The target was a PaaI family thioesterase from Acuticoccus, and the binder was a nanobody (VHH). The site combined the end of a helix, neighboring strands and the loops around them.

Target sequence: MDAGKVMDDGWTALSGQGYMDWVGPLLMRTLPDGDVRYAMRVEERHLNGFGIVHGGAIMTFLDHAIGVYGSRTHDAPGQATINLNVSFVEGVMAGSLLEAEIEVVRTTRSVIFLRGTARVGDTVVATADGVWKIRRPRS

Starting nanobody: QVQLVESGGGLVQAGGSLRLSCAASGSISSFIRLGWYRQAPGKQRELVAAIWNDGLIIYADSVKGRFTLSRDNAKNTVYLQMNSLKPEDTAVYYCNVKRERSYWGQGTQVTVSS

Co-folded model of the target and the binder:
Amino acid sequence: MDAGKVMDDGWTALSGQGYMDWVGPLLMRTLPDGDVRYAMRVEERHLNGFGIVHGGAIMTFLDHAIGVYGSRTHDAPGQATINLNVSFVEGVMAGSLLEAEIEVVRTTRSVIFLRGTARVGDTVVATADGVWKIRRPRS
Amino acid sequence: QVQLVESGGGLVQAGGSLRLSCAASGSISSFIRLGWYRQAPGKQRELVAAIWNDGLIIYADSVKGRFTLSRDNAKNTVYLQMNSLKPEDTAVYYCNVKRERSYWGQGTQVTVSS
């Protein structure tokens, strides 16, 4: 019985995301106002020995999703994580859709400050904040 | 201030093709996202096709294989080639350019008759 599985209508599975492809795939959707959202479908392979999602899987998801949110919504190309602080609020079960809500706190010339909230439905399951190095392409 | 000038909309029979163009009238040194949205009567505006500055391209599932996003960087112009048009593609199509903020065109009507 697929308790808690979320239909992914409107979500696009991304590829070419490096390590995140092994944990994910990362799911992306675009909102009518042009903003973007990221999610990951949780499966049994993500569980720890106690049957809830491993904190490392949540950290990988948040690190990747928050970083690319910055580069895809602001003038912050590239993403090299300097700092990521994560608080694990509630256990997450297989079959869940783990969704990130992301806010840009500040963009400077060289770094971007971001924070995110991971949710399953209306339930907050993790929070994060961090700093990413902006890497500008050569002209 | 960036102004967007859309062209190429119109009335076409089902199965036909149209090519939409969106030219930026001002100088744009960088883009975060370029693309097209559409809004049919009584529906929310939805993404049709977009490209991000890292090369990611997204198409709506309903248009994959039929629509092709392209651009001419020298002319600051983005194109949407629409093939195998269906009545369900009838909508106002909006050019969207994300830079420091989102810029939107006035929209161009595409009407596909059966």

All structures and effects on binding described here were computed, and none was measured in an experiment. Residues are numbered sequentially along each chain, not by an antibody scheme.

In the starting model, binder Trp52, Asp54 and Leu56 in CDR2 gathered around the target's helical Arg72, with Asp54 forming a salt bridge. Binder Ile32 and Lys98 lay against the same helix, while framework residues met target Thr30 and Pro32. Each variant was built on the best design so far, called the reference, and compared with it.

## Variant 1: Ile58Leu

Ile58Leu, in CDR2, ranked better and became the reference. The isoleucine had only grazed target Thr12 and Leu14, whereas leucine settled against target Ala3 and Thr12. The two side chains are equal in size, but leucine branches one carbon farther from the backbone, which probably put its methyl groups within easier reach of this patch.

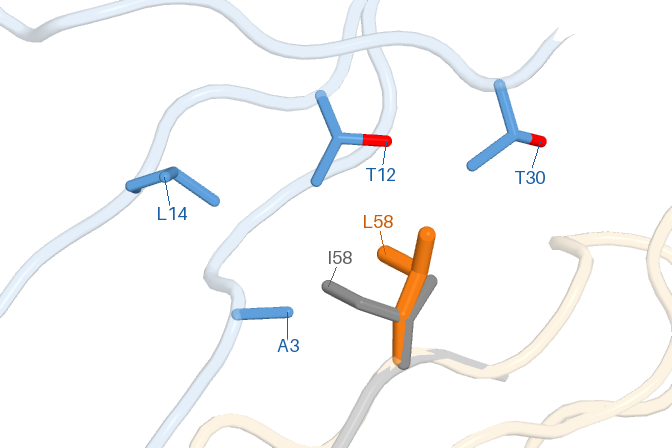
Ile58Leu near target Ala3, Thr12, Leu14 and Thr30, with the old side chain in gray, the new one in orange and target residues in blue. Only one of the repeated predictions is pictured each time, with dashes for its possible hydrogen bonds; only those that persist from model to model count as bonds in the text.

## Variant 2: Ile32Thr and Ser102Asn

Ile32Thr in CDR1 and Ser102Asn in CDR3 were together predicted to be beneficial, and both were kept. Ile32 had rested along target residues Arg72 to Asp75. The smaller, polar threonine stayed against target His74 and hydrogen bonded to the backbone of Arg72. Asn102 reached the backbone of target Asp33, where serine had made no lasting contact.

Nearby, binder Asn53 gained a hydrogen bond to the backbone of target Ser71, while binder Trp52 lost its bond to target Arg72. Helix ends and loops often expose backbone groups that suit small polar side chains, although neither change could be credited separately here.

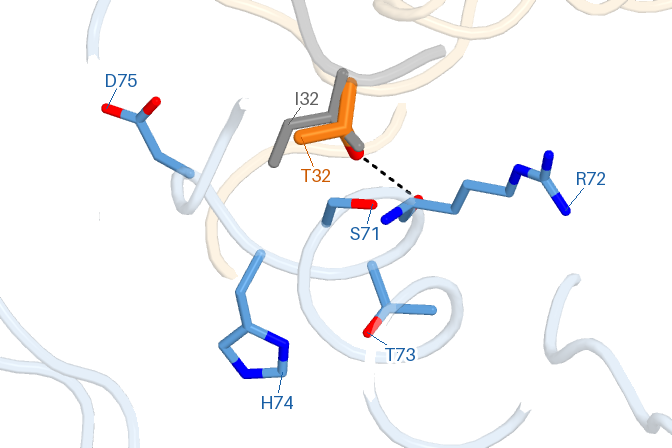
Ile32Thr beside the target stretch from Ser71 to Asp75.

## Variant 3: Trp52Tyr, Asn53Ser and Leu58Ile

The CDR2 combination of Trp52Tyr, Asn53Ser and Leu58Ile ranked far worse and was dropped. Trp52 had spanned target Met28, Thr30 and Arg72, but tyrosine's smaller ring no longer covered Thr30. Ser53 preserved the hydrogen bond to the backbone of target Ser71. Ile58 gave up target Ala3 and only brushed Leu14 and Met28. Thinner packing at positions 52 and 58 was a plausible cause, though the three changes shared one outcome.

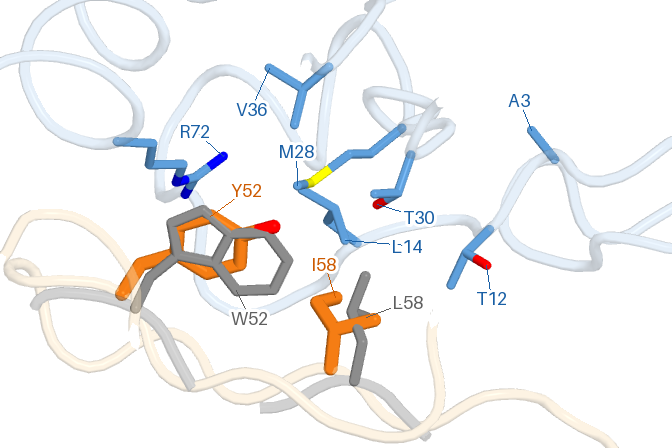
Trp52Tyr and Leu58Ile among target residues including Ala3, Leu14, Met28, Thr30 and Arg72.

## Variant 4: Leu58Ile

On its own, Leu58Ile was expected to hurt, so leucine stayed. This CDR2 position again lost its packing against target Ala3, leaving faint contacts with Thr12, Leu14 and Met28. Binder Trp52 also slipped off target Thr30, and new packing by binder Thr32 and Tyr37 apparently did not compensate. The penalty was smaller than in variant 3, suggesting that at least one of the other changes there had added to the damage.

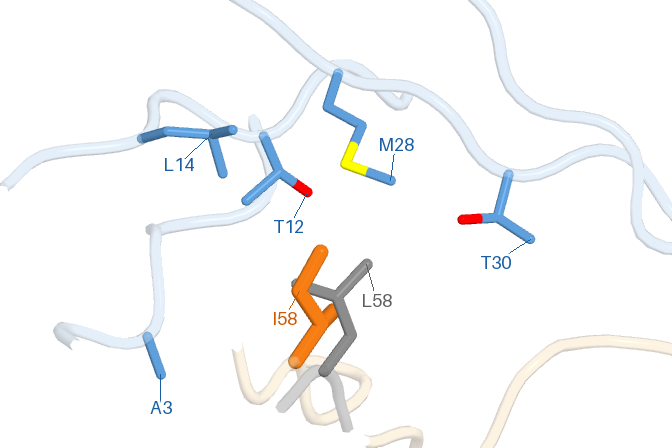
Leu58Ile with target Ala3, Thr12, Leu14, Met28 and Thr30.

## Variant 5: Gly55Glu and Asn102Gln

Pairing Gly55Glu in CDR2 with Asn102Gln in CDR3 was predicted to be strongly deleterious, and the reference stood. Gly55 had lain at the edge of contact with target Met1, and Asn102 had bonded to the backbone of target Asp33. The variant could not be placed reliably on the target, so its contacts offered no explanation. Glycine allows backbone angles that other residues resist, and the longer glutamine could have misaligned a hydrogen bond, but both ideas remained conjecture.

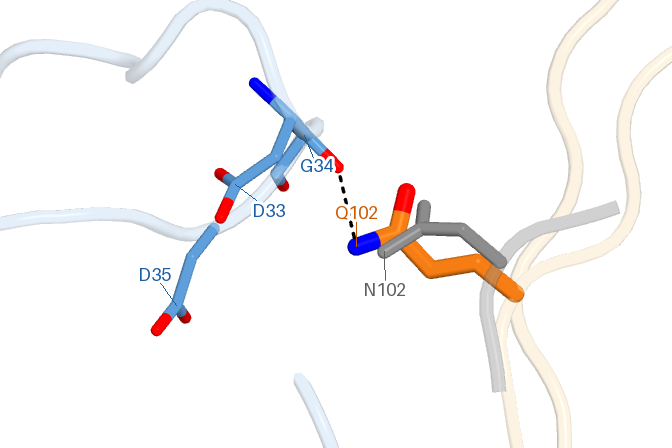
Asn102Gln next to target Asp33, Gly34 and Asp35.

## Variant 6: Leu56Gly

With Leu56Gly in CDR2, the design ranked far worse and was set aside. Leucine had nestled among target Met1, Leu14, Met28 and Arg72, while glycine retained only a glancing contact with Arg72. Binder Trp52 and Lys98 also lost packing against target Thr30 and Thr73, respectively, although binder Asn102 gained some against target Gly34. Removing the side chain most likely left a largely hydrophobic patch uncovered.

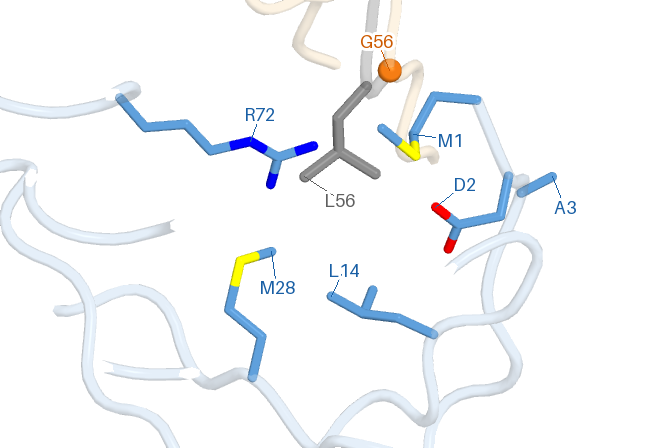
Leu56Gly amid target residues including Met1, Leu14, Met28 and Arg72.

## Variant 7: Arg33Phe, Gly55Tyr and Ile57Leu

Arg33Phe in CDR1, with Gly55Tyr and Ile57Leu in CDR2, was expected to hurt badly, and none was retained. In the reference, Arg33 had leaned on target Gly34 and hydrogen bonded to its backbone, while Gly55 and Ile57 skimmed the target's N-terminus. No trustworthy arrangement emerged for the variant. A phenylalanine side chain cannot make that hydrogen bond, and Gly55 had again been replaced, but the cause could not be isolated.

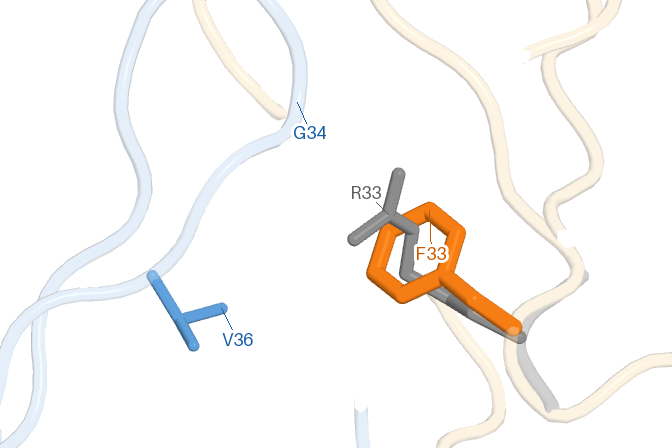
Arg33Phe near target Gly34 and Val36, with the variant laid onto the reference's pose.

## Variant 8: Asn53Glu and Gly55Leu

Two CDR2 changes, Asn53Glu and Gly55Leu, together ranked far worse and were discarded. Asn53 had hydrogen bonded to the backbone of target Ser71, and Gly55 had scarcely reached target Met1. The new complex was too uncertain to interpret. Charged glutamate cannot donate a hydrogen bond as asparagine can, which may have mattered, as may the added bulk at position 55.

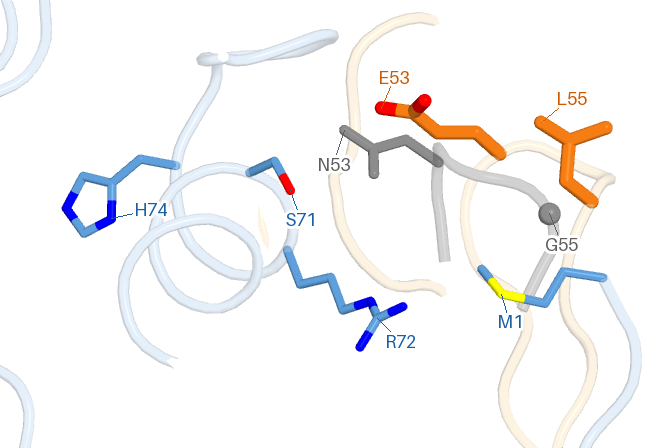
Asn53Glu and Gly55Leu superimposed on the reference's pose, with target Met1, Ser71, Arg72 and His74.

## Variant 9: Gly55Leu and Leu58Asn

Gly55Leu and Leu58Asn, both in CDR2, were predicted to be highly deleterious, leaving the reference unchanged. Once more there was no dependable binding geometry. Polar asparagine was probably a poor substitute for a leucine that had rested on target Ala3. However, every variant replacing Gly55 had now fared the same way. Since that glycine hardly met target Met1, the pattern hinted at a role in loop shape, though it was never changed alone.

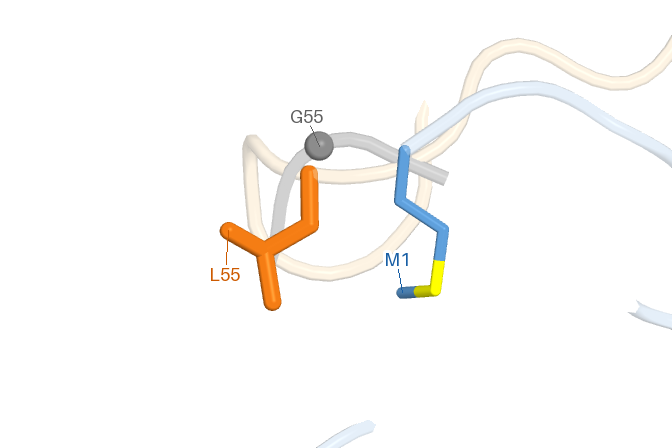
Gly55Leu beside target Met1, with the variant overlaid on the reference's pose.

## Variant 10: Leu56Phe

Leu56Phe in CDR2 ranked worse and was not adopted. Phenylalanine kept leucine's target partners, Met1, Leu14, Met28 and Arg72, and added Asp2. Elsewhere, though, binder Trp52 lost target Thr30, and binder Asn53 and Lys98 lost their hydrogen bonds to the backbone of target Ser71 and Thr73. The larger ring seemed to fit at its neighbors' expense. Together with the glycine result, this pointed to a preference for a medium-sized side chain.

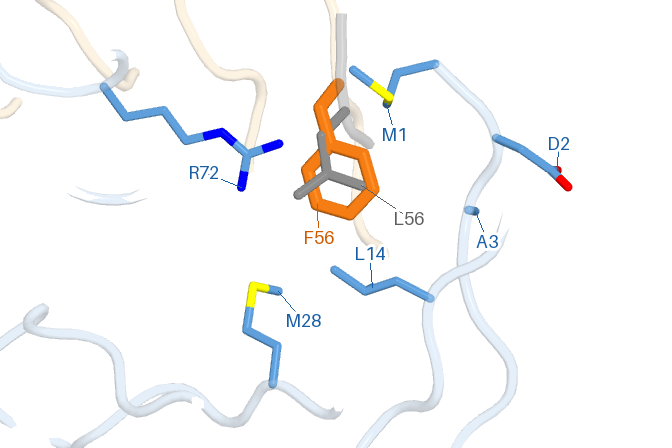
Leu56Phe with target Met1, Asp2, Ala3, Leu14, Met28 and Arg72.

## Variant 11: Arg33Ser

The CDR1 change Arg33Ser was expected to help, and it entered the reference. Serine surrendered arginine's packing and hydrogen bond at target Gly34 and made only marginal contact with target Arg72, so its own contacts did not explain the gain.

The surroundings shifted, however. Binder Lys98 left target Thr73 and took over hydrogen bonding to the Gly34 backbone. Binder Thr32 and Arg45 gained packing against target Arg72 and Pro32, respectively, while binder Asn102 lost its bond to target Asp33. Removing a long, charged side chain may have let the others settle more comfortably.

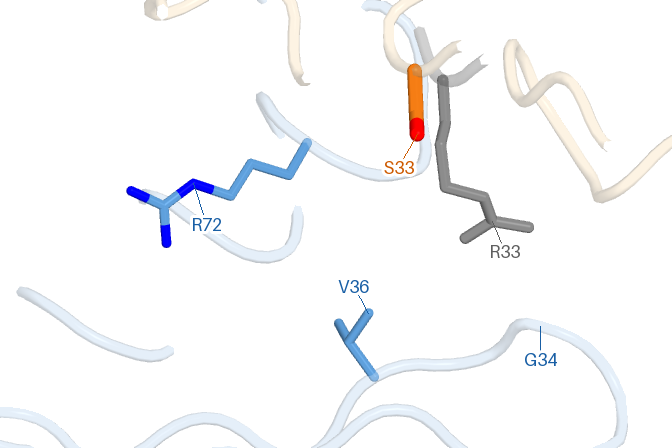
Arg33Ser near target Gly34, Val36 and Arg72.

## Variant 12: Leu56Ile, Tyr59Leu and Glu100Arg

Leu56Ile and Tyr59Leu in CDR2, combined with Glu100Arg in CDR3, ranked better, and all three were carried forward. Ile56 held on to target Leu14 but let go of Met28. Leu59 lay against target Ala3, whereas tyrosine had merely brushed Val6. Glu100 had made a backbone hydrogen bond to target His74; Arg100 instead packed against that histidine and bonded to target Thr73, backbone to backbone.

Binder Tyr37 gained packing and a hydrogen bond at target Thr30, and binder Trp52 regained its bond to the backbone of target Arg72. In exchange, binder Leu47 left target Thr30, and binder Arg99 lost its backbone bonds with target His74 and Asp75. The benefit could not be assigned to any single change.

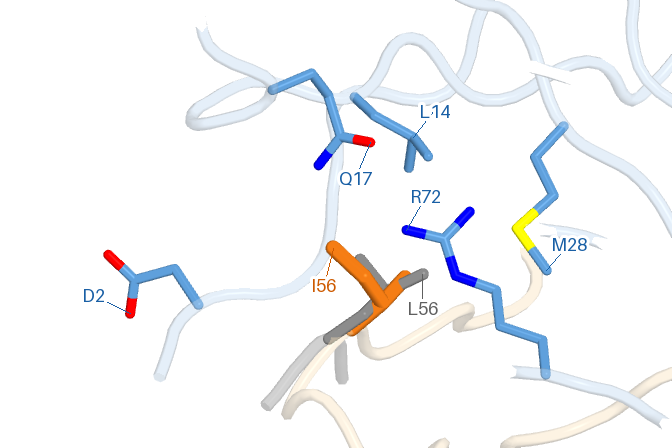
Leu56Ile among target Asp2, Leu14, Gln17, Met28 and Arg72.

## Variant 13: Trp52Lys, Lys98Arg and Arg100Lys

Trp52Lys in CDR2, plus Lys98Arg and Arg100Lys in CDR3, was predicted to be severely deleterious and was rejected. Trp52 had covered target Met28, Thr30 and Arg72, while Lys98 and Arg100 had bonded to the backbone of target Gly34 and Thr73. The variant yielded no reliable complex. Trp52Lys was the likeliest suspect, since it replaced a broad ring with a positive charge beside target Arg72, but the two milder swaps could not be cleared.

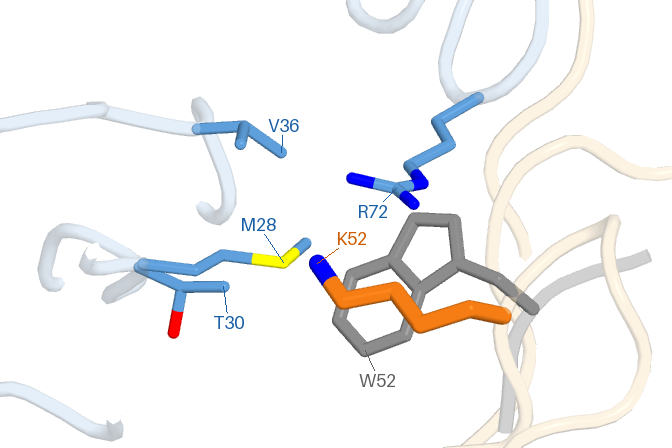
Trp52Lys placed on the reference's pose, with target Met28, Thr30, Val36 and Arg72.

## Variant 14: Ile57Leu

Ile57Leu in CDR2 was predicted to be roughly neutral, and the reference kept isoleucine. Both side chains rested against target Met1 and Ala3, and added packing between binder Ile51 and target Met1 made no evident difference. Unlike its neighbor at 58, this position seemed indifferent to branching, perhaps because the target's N-terminal loop could accommodate either shape.

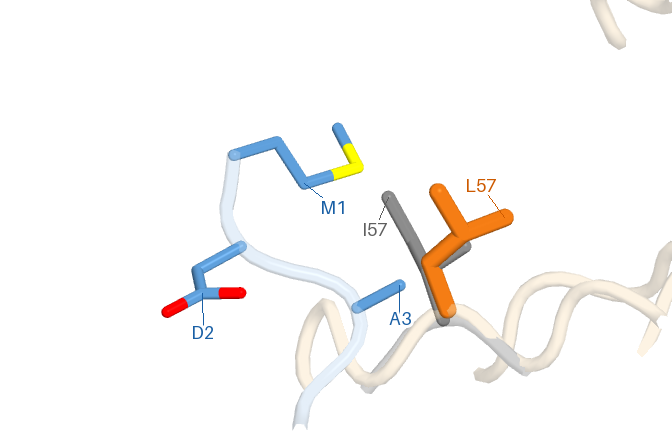
Ile57Leu alongside target Met1, Asp2 and Ala3.

## Variant 15: Thr32Ile

The CDR1 reversion Thr32Ile ranked worse, so threonine remained. Isoleucine touched more of the target, from Arg72 through Asp75, but lacked the hydroxyl to bond with the Arg72 backbone. Binder Asn53 also lost its bond to target Ser71, and binder Arg100 lost its hold on target Thr73 and His74, although binder Lys98 gained packing at Thr73. This isolated change supported a role for threonine in variant 2 and suggested that hydrogen bonding mattered more here than extra hydrophobic contact.

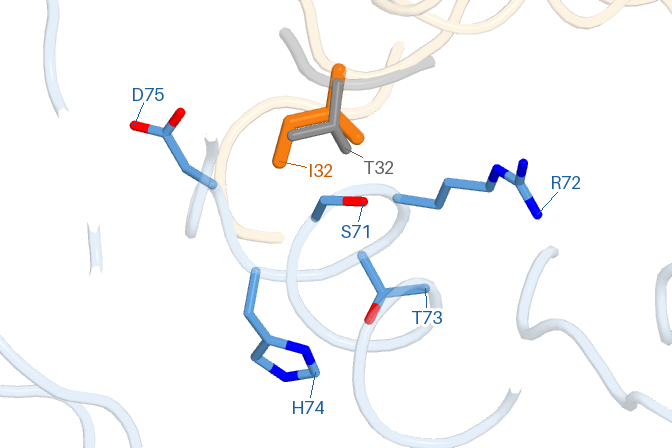
Thr32Ile against target Ser71, Arg72, Thr73, His74 and Asp75.

## The resulting design

The best design was variant 12, which ranked far better than the start and had a confidently predicted interface. It carried Ile32Thr, Arg33Ser, Leu56Ile, Ile58Leu, Tyr59Leu, Glu100Arg and Ser102Asn.

Final nanobody: QVQLVESGGGLVQAGGSLRLSCAASGSISSFTSLGWYRQAPGKQRELVAAIWNDGIILLADSVKGRFTLSRDNAKNTVYLQMNSLKPEDTAVYYCNVKRRRNYWGQGTQVTVSS

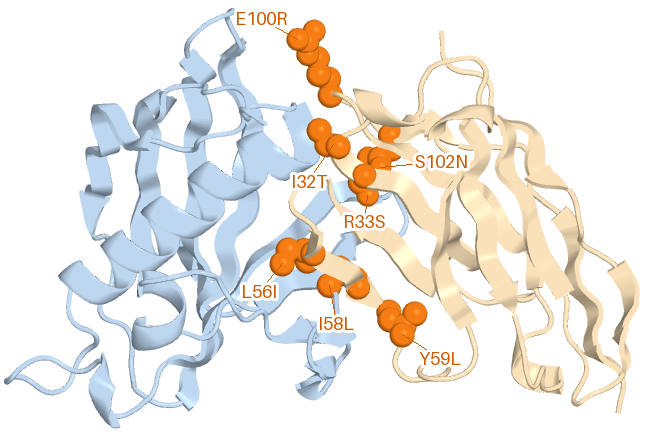
The whole final complex, with the target in pale blue, the binder in pale orange and side chains that differ from the start as orange spheres.

At the target's helix end, the predictions favored hydrogen bonds to the backbone from Ser71 to Thr73, supplied by binder Thr32, Trp52, Asn53 and the main chain of Arg100. Binder Asp54 paired with target Arg72, and the broad ring of binder Trp52 bridged from there to target Met28 and Thr30. Toward the target's strands and N-terminus, they favored medium aliphatic side chains at binder positions 56 to 59, with leucine over isoleucine at 58 and either at 57. Along target Thr30 to Gly34, binder Tyr37, Gln44, Arg45, Lys98, Asn102 and Trp104 completed the interface, and small serine was preferred to arginine at binder position 33.

The clearest things to avoid in the binder, by these predictions, were glycine or phenylalanine at 56 and isoleucine at 32 or 58. Keeping Trp52 and Gly55 also looked prudent, although that evidence came only from variants with several changes.